# Reshaping a nanobody against a PadR-family protein

The target is a protein from Candidatus Solincola that contains the N-terminal domain of a PadR transcription regulator. The sequence used here may be only one domain of it. Its binding site is largely helical, mixing methionines and aromatic rings with charged side chains.

Target sequence: MPHGFGADWAQGRGVLKRLLGPAILLLLAEKPQHGYELMGKLKEMGVTQGRDPSVLYRFLRYLERSGMAESTLDDSGSGPARKVYNLTPDGMDMLDMWAANLEEFSSLLEQFKKRYQNLEGEKE

Starting nanobody: EVQLVESGGGLVQAGESLRLSCAASGSISSIDFAGWYRQPPGKQREGVAAIAFEDDPLYAESVKGRFAISKANAKNTVYLQMNSLRPEDTAVYYCKVVEDKQKYWGQGTQVTVSS

Backbone model:
Amino acid sequence: MPHGFGADWAQGRGVLKRLLGPAILLLLAEKPQHGYELMGKLKEMGVTQGRDPSVLYRFLRYLERSGMAESTLDDSGSGPARKVYNLTPDGMDMLDMWAANLEEFSSLLEQFKKRYQNLEGEKE
Amino acid sequence: EVQLVESGGGLVQAGESLRLSCAASGSISSIDFAGWYRQPPGKQREGVAAIAFEDDPLYAESVKGRFAISKANAKNTVYLQMNSLRPEDTAVYYCKVVEDKQKYWGQGTQVTVSS
Repeated sequence: MPHGFGADWAQGRGVLKRLLGPAILLLLAEKPQHGYELMGKLKEMGVTQGRDPSVLYRFLRYLERSGMAESTLDDSGSGPARKVYNLTPDGMDMLDMWAANLEEFSSLLEQFKKRYQNLEGEKE
Repeated sequence: EVQLVESGGGLVQAGESLRLSCAASGSISSIDFAGWYRQPPGKQREGVAAIAFEDDPLYAESVKGRFAISKANAKNTVYLQMNSLRPEDTAVYYCKVVEDKQKYWGQGTQVTVSS
């Protein structure tokens, strides 16, 4: 059973999805990276919050299929070759659009926080 | 091979609504990206709306709250509902669809908003 979430976990997942895409594109815009590097950085940012790693790899496949990212094989290590992802110009355009939508989301969060704080206003 | 057919453009008065359609024909197996772009007179093409990962919609700041993108997967059709139209929305509107890295563009449909 989900911990800390009632039947309304879909709304919580919507928030996480809104952050996951932009975070991945931002990290790829900073430098080309392996999927495992992305997963580590996303965990540090708190964006995944224990989500199944398969979501990251499904999103990376989406980025490749949509032409927003491309990959090359890196076989310099001792293990199997691993994909290194880099952002395409189309991916950069998508990042810009997502960044604009995040500003709207941030405004909604600020409104929520203000209204909640008003409820915590107390009488002596 | 995929062909995109846009429809629904035309001449309208400011404040009115239009609904654009973009039907993808042929043997399309999936839509990995769908979006609407526009080219105003004398300007570069700009993004208007897109359907992103897991069907999350995205909008340009200039159209937020007025336009709504949607799709009907059974029809392989992408829609753009345009409400509260303004003269500055006048442009040729283009549909873009990407399937497995292959980019397809529609021929464009003219939208003209008179004051």

All structures and binding changes described here were predicted by computer, not measured. Residues are numbered sequentially along each chain, without an antibody numbering scheme.

At the start, the nanobody's CDR1 placed D32 against target R65, and F33 against target M68 and M94. In CDR2, F53 met target F59 and Y62, while L58 lay on target M94, M97, W98 and N101. CDR3 added salt bridges to target R65 and D90. Each variant combined swaps chosen by a script and was compared with the working design, the best one up to that point.

## D32Q/F33Y/E54Q/V98W

The D32Q/F33Y/E54Q/V98W variant was predicted to bind worse than the start. Binder D32 and E54 had formed salt bridges with target R65 and K17, which neutral glutamine cannot do. Those losses or the larger rings may have mattered, but the variant could not be placed reliably on the target.

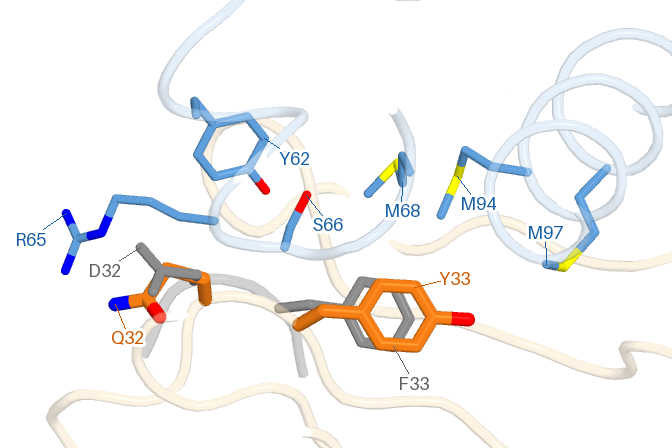
Binder swaps D32Q/F33Y near target R65, S66, M68 and M94, with old side chains gray, new ones orange and target residues blue. These views use one predicted model apiece and draw its polar contacts as dashes; a bond that most other predictions lack is treated as absent in the text.

## D32Y/A52P/D100N

D32Y/A52P/D100N was also predicted to weaken binding. It removed both acids that had paired with target R65 and put proline where binder A52 had touched target W98. The new contacts were uncertain, though leaving the arginine without a countercharge is a plausible cost.

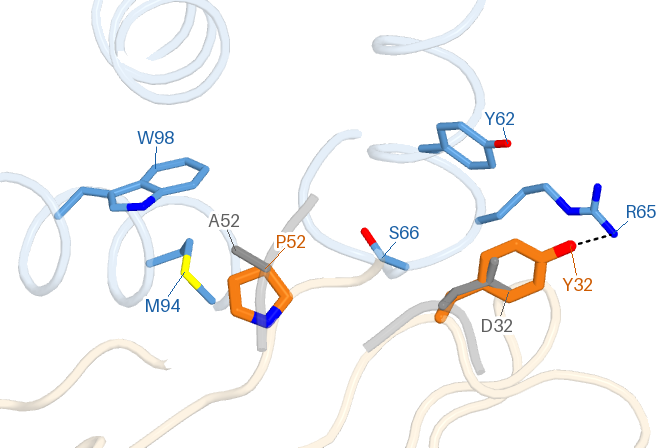
Binder swaps D32Y/A52P beside target R65, S66 and W98.

## E54W/L58F

With E54W/L58F, the nanobody was expected to be a weaker binder. Tryptophan replaced the acid paired with target K17, and phenylalanine added bulk where leucine had met target M94, M97 and W98. No dependable structure emerged to show how either ring would sit.

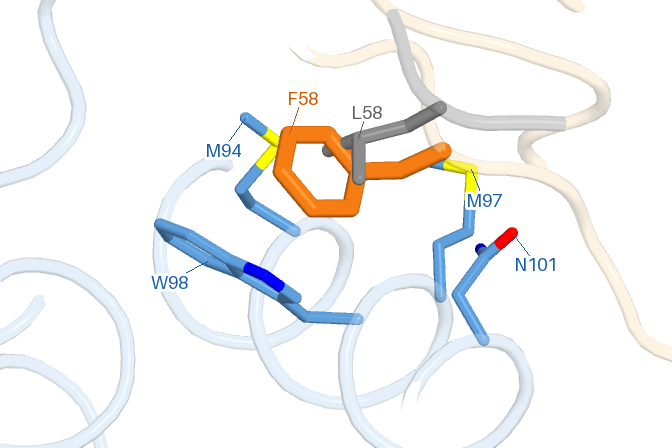
Binder swap L58F among target M94, M97, W98 and N101.

## S30G/F53Y/V98T/Q102V

S30G/F53Y/V98T/Q102V was predicted to bind about as well as the start, which remained the working design. Binder G30 lost serine's hydrogen bond to target R65, while Y53 kept its packing against target F59 and Y62 and gained a backbone hydrogen bond to the latter. Binder T98 still touched target S66, and position 102 made no lasting contact. Small gains and losses may have cancelled.

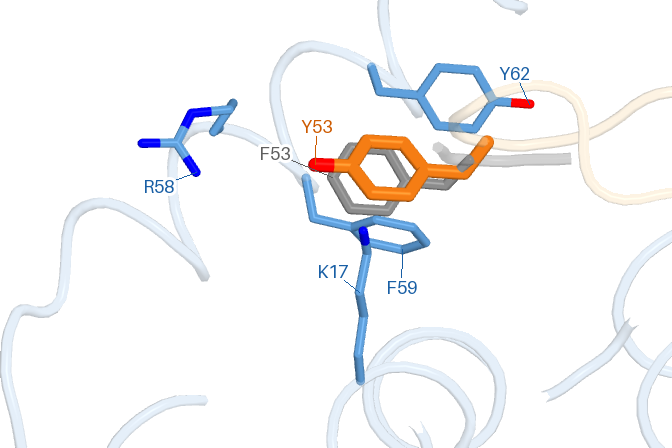
Binder swap F53Y next to target F59 and Y62.

## F33P/I51T/L58P

The F33P/I51T/L58P variant was predicted to bind far worse. Binder F33 and L58 had covered the target's methionines, whereas I51 only grazed target Y62. Proline offers less surface and restricts the backbone, so both packing and loop shape may have suffered, although the complex remained unresolved.

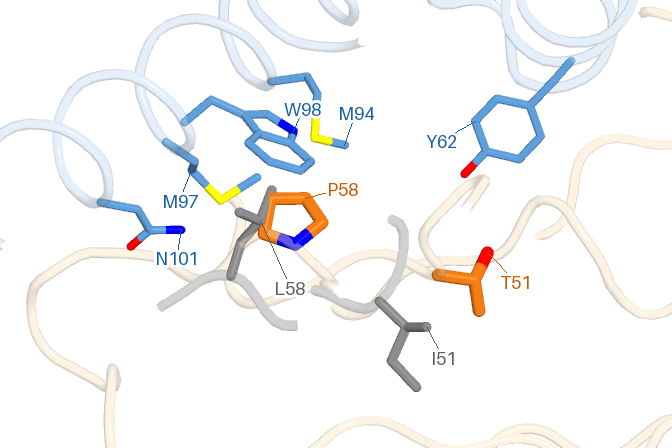
Binder swaps I51T/L58P near target Y62, M94, M97 and W98.

## D32Q/F33E

D32Q/F33E was predicted to weaken binding greatly, and it yielded no trustworthy structure. Besides removing an acid from target R65, it put a charge where a ring had rested on target M68 and M94. Burying a carboxylate among methionines would probably be costly, since they cannot replace the water it gives up.

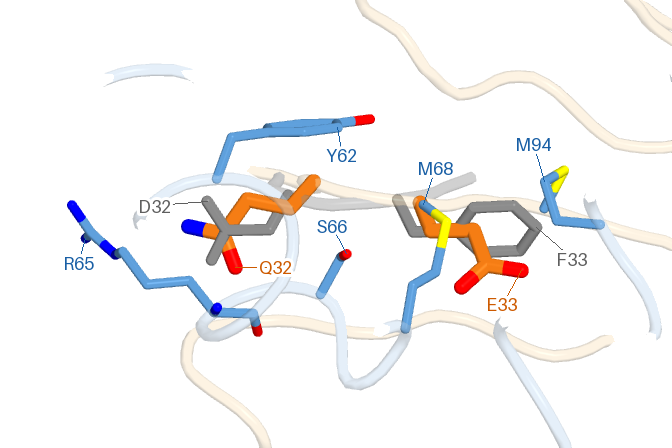
Binder swaps D32Q/F33E with target R65, M68 and M94.

## L58F/V98Y

L58F/V98Y was predicted to bind better and became the working design. Valine at binder position 98 had touched only target S66, but tyrosine also reached G67 and hydrogen-bonded to D90. Binder F58 stayed on target M94, M97 and W98 while letting go of N101.

Elsewhere, binder F53 gained a backbone hydrogen bond to target Y62, binder F33 left target M94, and binder D100 lost its salt bridge to target R65. The tyrosine's reach may have outweighed these losses, but neither swap was tested alone.

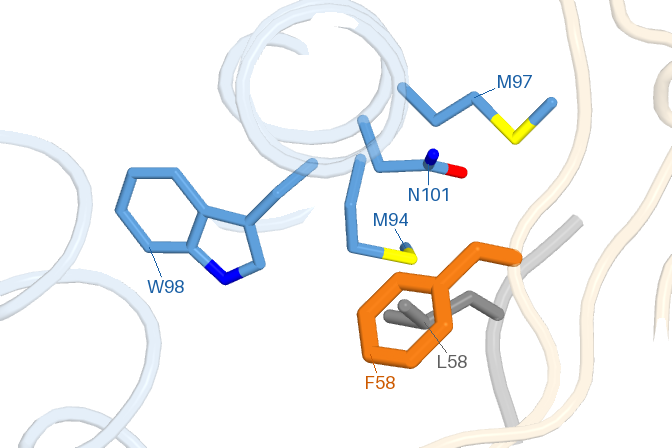
Binder swap L58F beside target M94, M97, W98 and N101.

## F33E/F53T/D56S/Y98F

Next came F33E/F53T/D56S/Y98F, expected to be a much weaker binder. Binder F53 had nestled among target residues including L25, F59, Y62 and L63, and binder F33 had leaned on target M68. Trading both rings for polar groups likely stripped away hydrophobic contact, and Y98F removed the hydroxyl suited to target D90. The variant's own position was uncertain.

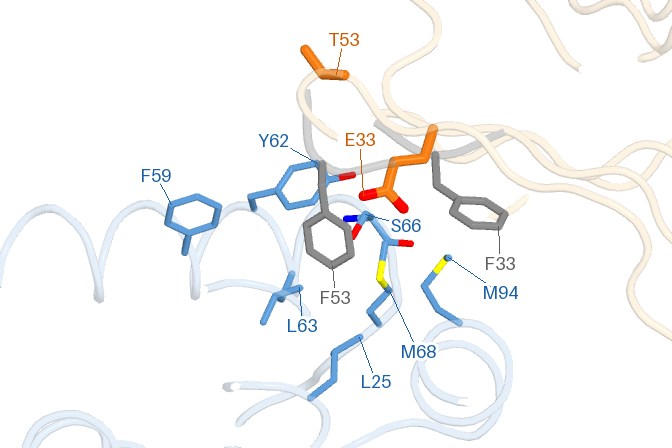
Binder swaps F33E/F53T, laid onto the earlier design's pose, near target L25, F59, Y62 and M68.

## Y59S/D100F

Y59S/D100F was predicted to weaken binding. Binder Y59 had made a backbone hydrogen bond to target N101, which serine merely brushed, and binder K64 lost its hydrogen bond to the same residue. Binder F100 did gain packing against target R65. Perhaps the tyrosine had helped hold its stretch of backbone in place.

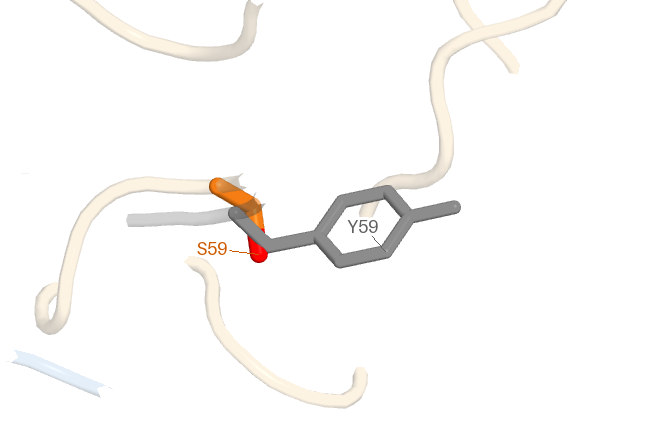
Binder swap Y59S, with no target residue close enough to be drawn.

## F58H/Y59G/K101R

The F58H/Y59G/K101R variant was predicted to bind worse. The nanobody shifted, with H58 meeting target R18 instead of M94, M97 and W98. Hydrogen bonds to target N101 and binder K64's salt bridge to target E104 disappeared, while binder R101 kept lysine's contacts. New packing on target M68 and M94 apparently did not compensate.

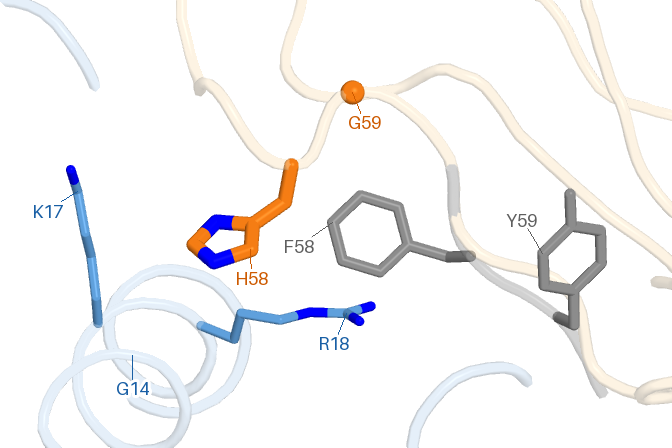
Binder swaps F58H/Y59G near target G14, K17 and R18, with the old binder laid onto the new pose.

## D32S/F53Q/Y59F

With D32S/F53Q/Y59F, the nanobody was predicted to bind much worse, and its placement was unclear. Serine could not reproduce binder D32's salt bridge to target R65. Polar glutamine was probably also a poor substitute for the ring beside target F59 and Y62.

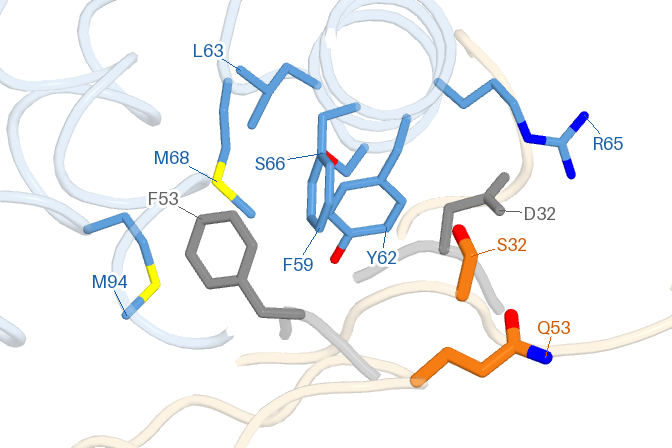
Binder swaps D32S/F53Q, laid onto the earlier design's pose, beside target F59, Y62 and R65.

## A52I/F53Y/D56I/F58L

A52I/F53Y/D56I/F58L was predicted to strengthen binding and was carried forward. Where alanine had scarcely reached the target, binder I52 pressed against target M94 and W98. Binder Y53 made a narrower set of contacts but retained target F59 and Y62, and the restored L58 met target M97, W98 and N101.

Binder I56 found no stable partner, while F33 regained target M94. Better filling around that methionine is a reasonable explanation, though no single swap can take the credit.

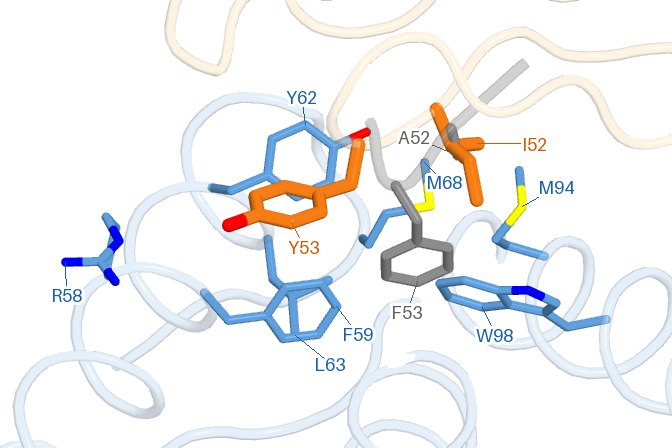
Binder swaps A52I/F53Y among target F59, Y62, M94 and W98.

## I52W/L58Y/D100Y

I52W/L58Y/D100Y was expected to be a weaker binder. Binder W52 left target W98 but reached widely, including to L25, F59 and Y62, and binder Y58 stayed on the methionine patch. Binder Y100 gave up the salt bridge that D100 had re-formed with target R65, and binder K103 lost its own with target D90. The extra packing may not have repaid those charge pairs.

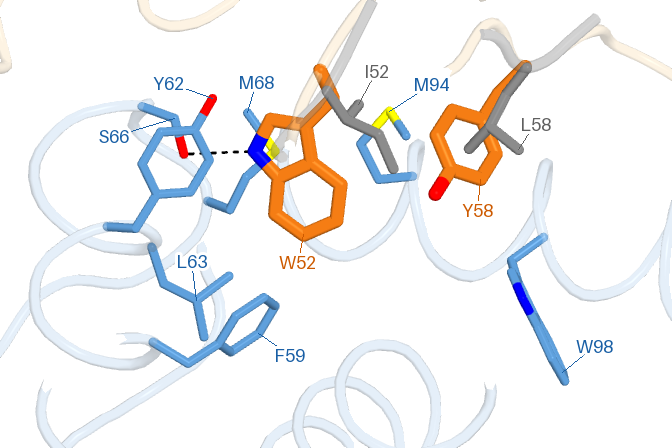
Binder swaps I52W/L58Y near target F59, Y62, M94 and W98.

## I56F/K103H

The I56F/K103H variant was predicted to bind far worse and could not be positioned with confidence. Histidine, shorter than lysine and mostly neutral, would probably lose binder K103's salt bridge to target D90. Binder I56 had no persistent contact, so the known contacts do not fully explain the size of the drop.

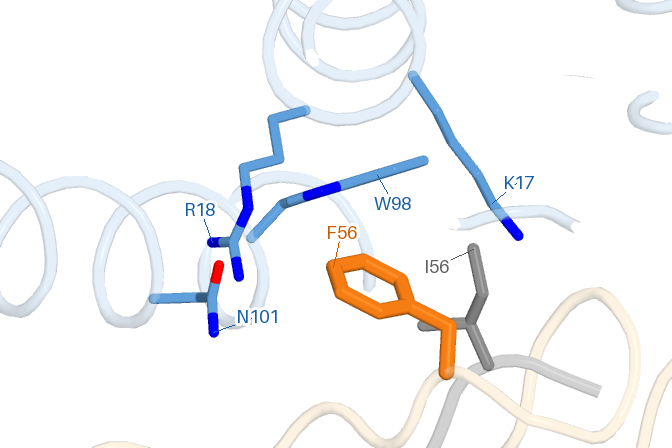
Binder swap I56F with target K17, R18, W98 and N101.

## F33W/D100Y

F33W/D100Y was predicted to weaken binding. Despite its size, binder W33 lost target M94, keeping only S66 and M68. Binder Y100 again lay against target R65 without a salt bridge, suggesting that this arginine is better served by an acid.

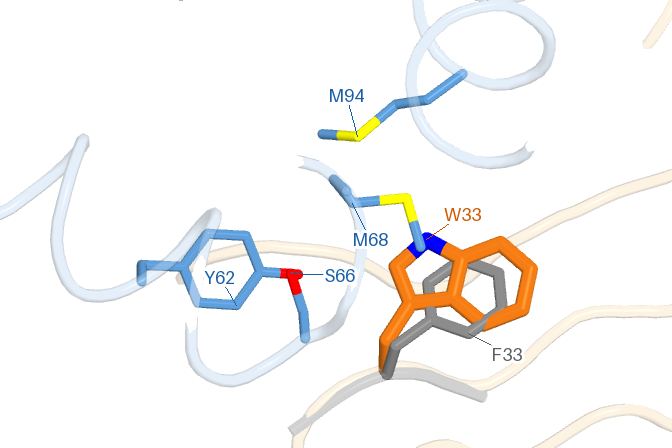
Binder swap F33W beside target S66, M68 and M94.

## L58A/Y98T

L58A/Y98T was expected to be a far weaker binder. Binder A58 touched target M97 but no longer W98 or N101. Binder T98 hydrogen-bonded to the backbone of target S66 but lost G67 and D90. Threonine had been tolerated there in an earlier combination, which hints that losing leucine mattered more.

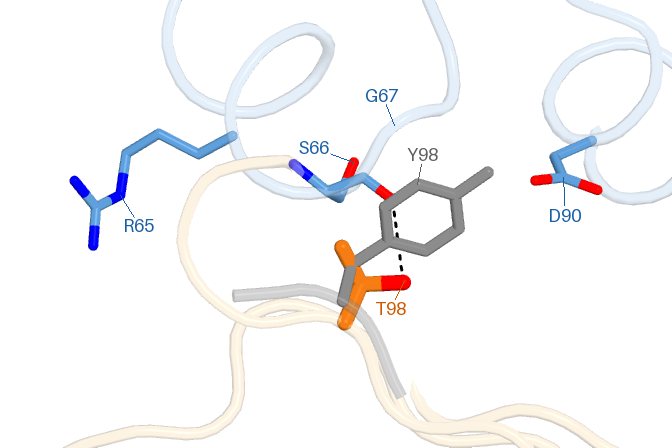
Binder swap Y98T near target S66, G67 and D90.

## Y53L/L58F/Y98F

With Y53L/L58F/Y98F, the nanobody was predicted to bind worse. Binder L53 lost target F59 and the backbone hydrogen bond to Y62, and binder F98 could not hydrogen-bond to target D90. Binder F58 and A50 picked up target M94 as binder F33 lost it. The result is consistent with position 53 needing an aromatic ring.

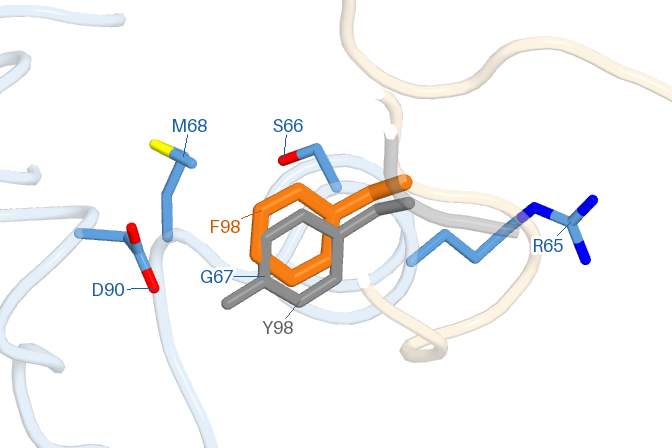
Binder swap Y98F among target S66, G67, M68 and D90.

## A50P/P57Q/Y98V

A50P/P57Q/Y98V was predicted to bind better and became the working design. Binder P50 settled against target M94 and M97, which alanine had only skimmed, and Q57 made a backbone hydrogen bond to target K17. Binder Y53, E54 and I56 all gained contact with target L16.

Binder V98 fell back to touching only target S66, a contact that binder F33 lost. Relocating a proline may have reshaped CDR2 enough to outweigh the loss of the tyrosine's bond to target D90.

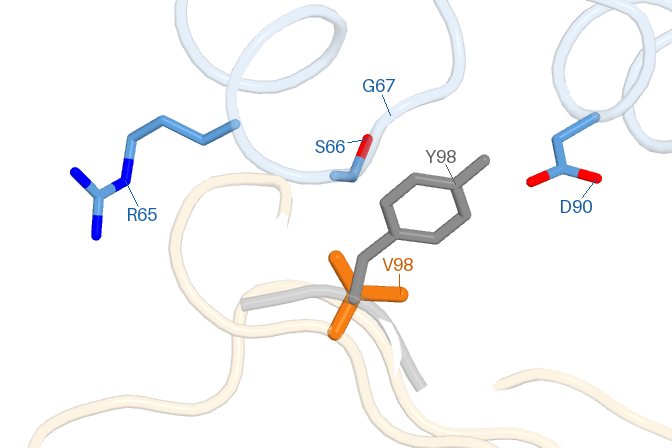
Binder swap Y98V beside target S66, G67 and D90.

## The resulting design: A50P/A52I/F53Y/D56I/P57Q

That last variant was the best overall and was predicted to bind far better than the start, with moderate confidence in its modelled interface. Every surviving swap lay in CDR2, since binder positions 58 and 98 had returned to their original residues.

Final nanobody: EVQLVESGGGLVQAGESLRLSCAASGSISSIDFAGWYRQPPGKQREGVAPIIYEDIQLYAESVKGRFAISKANAKNTVYLQMNSLRPEDTAVYYCKVVEDKQKYWGQGTQVTVSS

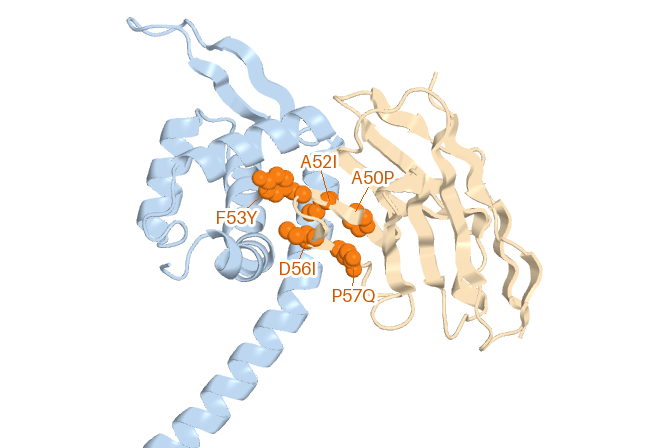
The whole final complex, with the target pale blue, the binder pale orange and side chains that differ from the start as orange spheres.

## What this target wants from a binder

The predictions favor close hydrophobic coverage of target M68, M94, M97 and W98, supplied here by binder F33, P50, I52 and L58. They also favor phenylalanine or tyrosine at binder position 53, against target F59 and Y62, and a CDR2 that reaches target L16 and K17, as I56 and the neighboring residues did.

Around that core, they favor matched charges: binder D32 and D100 for target R65, binder K96 and K103 for target D90, and binder K64 for target E104. Binder Y59, with its backbone bond to target N101, appears worth keeping. There is more freedom at binder position 98, where valine and tyrosine both featured in predicted gains, as did leucine and phenylalanine at 58.

Because swaps always came in groups, the cautions are inferences. The predictions argue against replacing the binder's ring at 33 or 53 with a nonaromatic residue, putting a small or polar residue at 58, and neutralizing the partners of target R65 or D90. Every variant that introduced tryptophan was predicted to bind worse, so the favored design fills the hydrophobic patch with moderately sized side chains and keeps the surrounding salt bridges.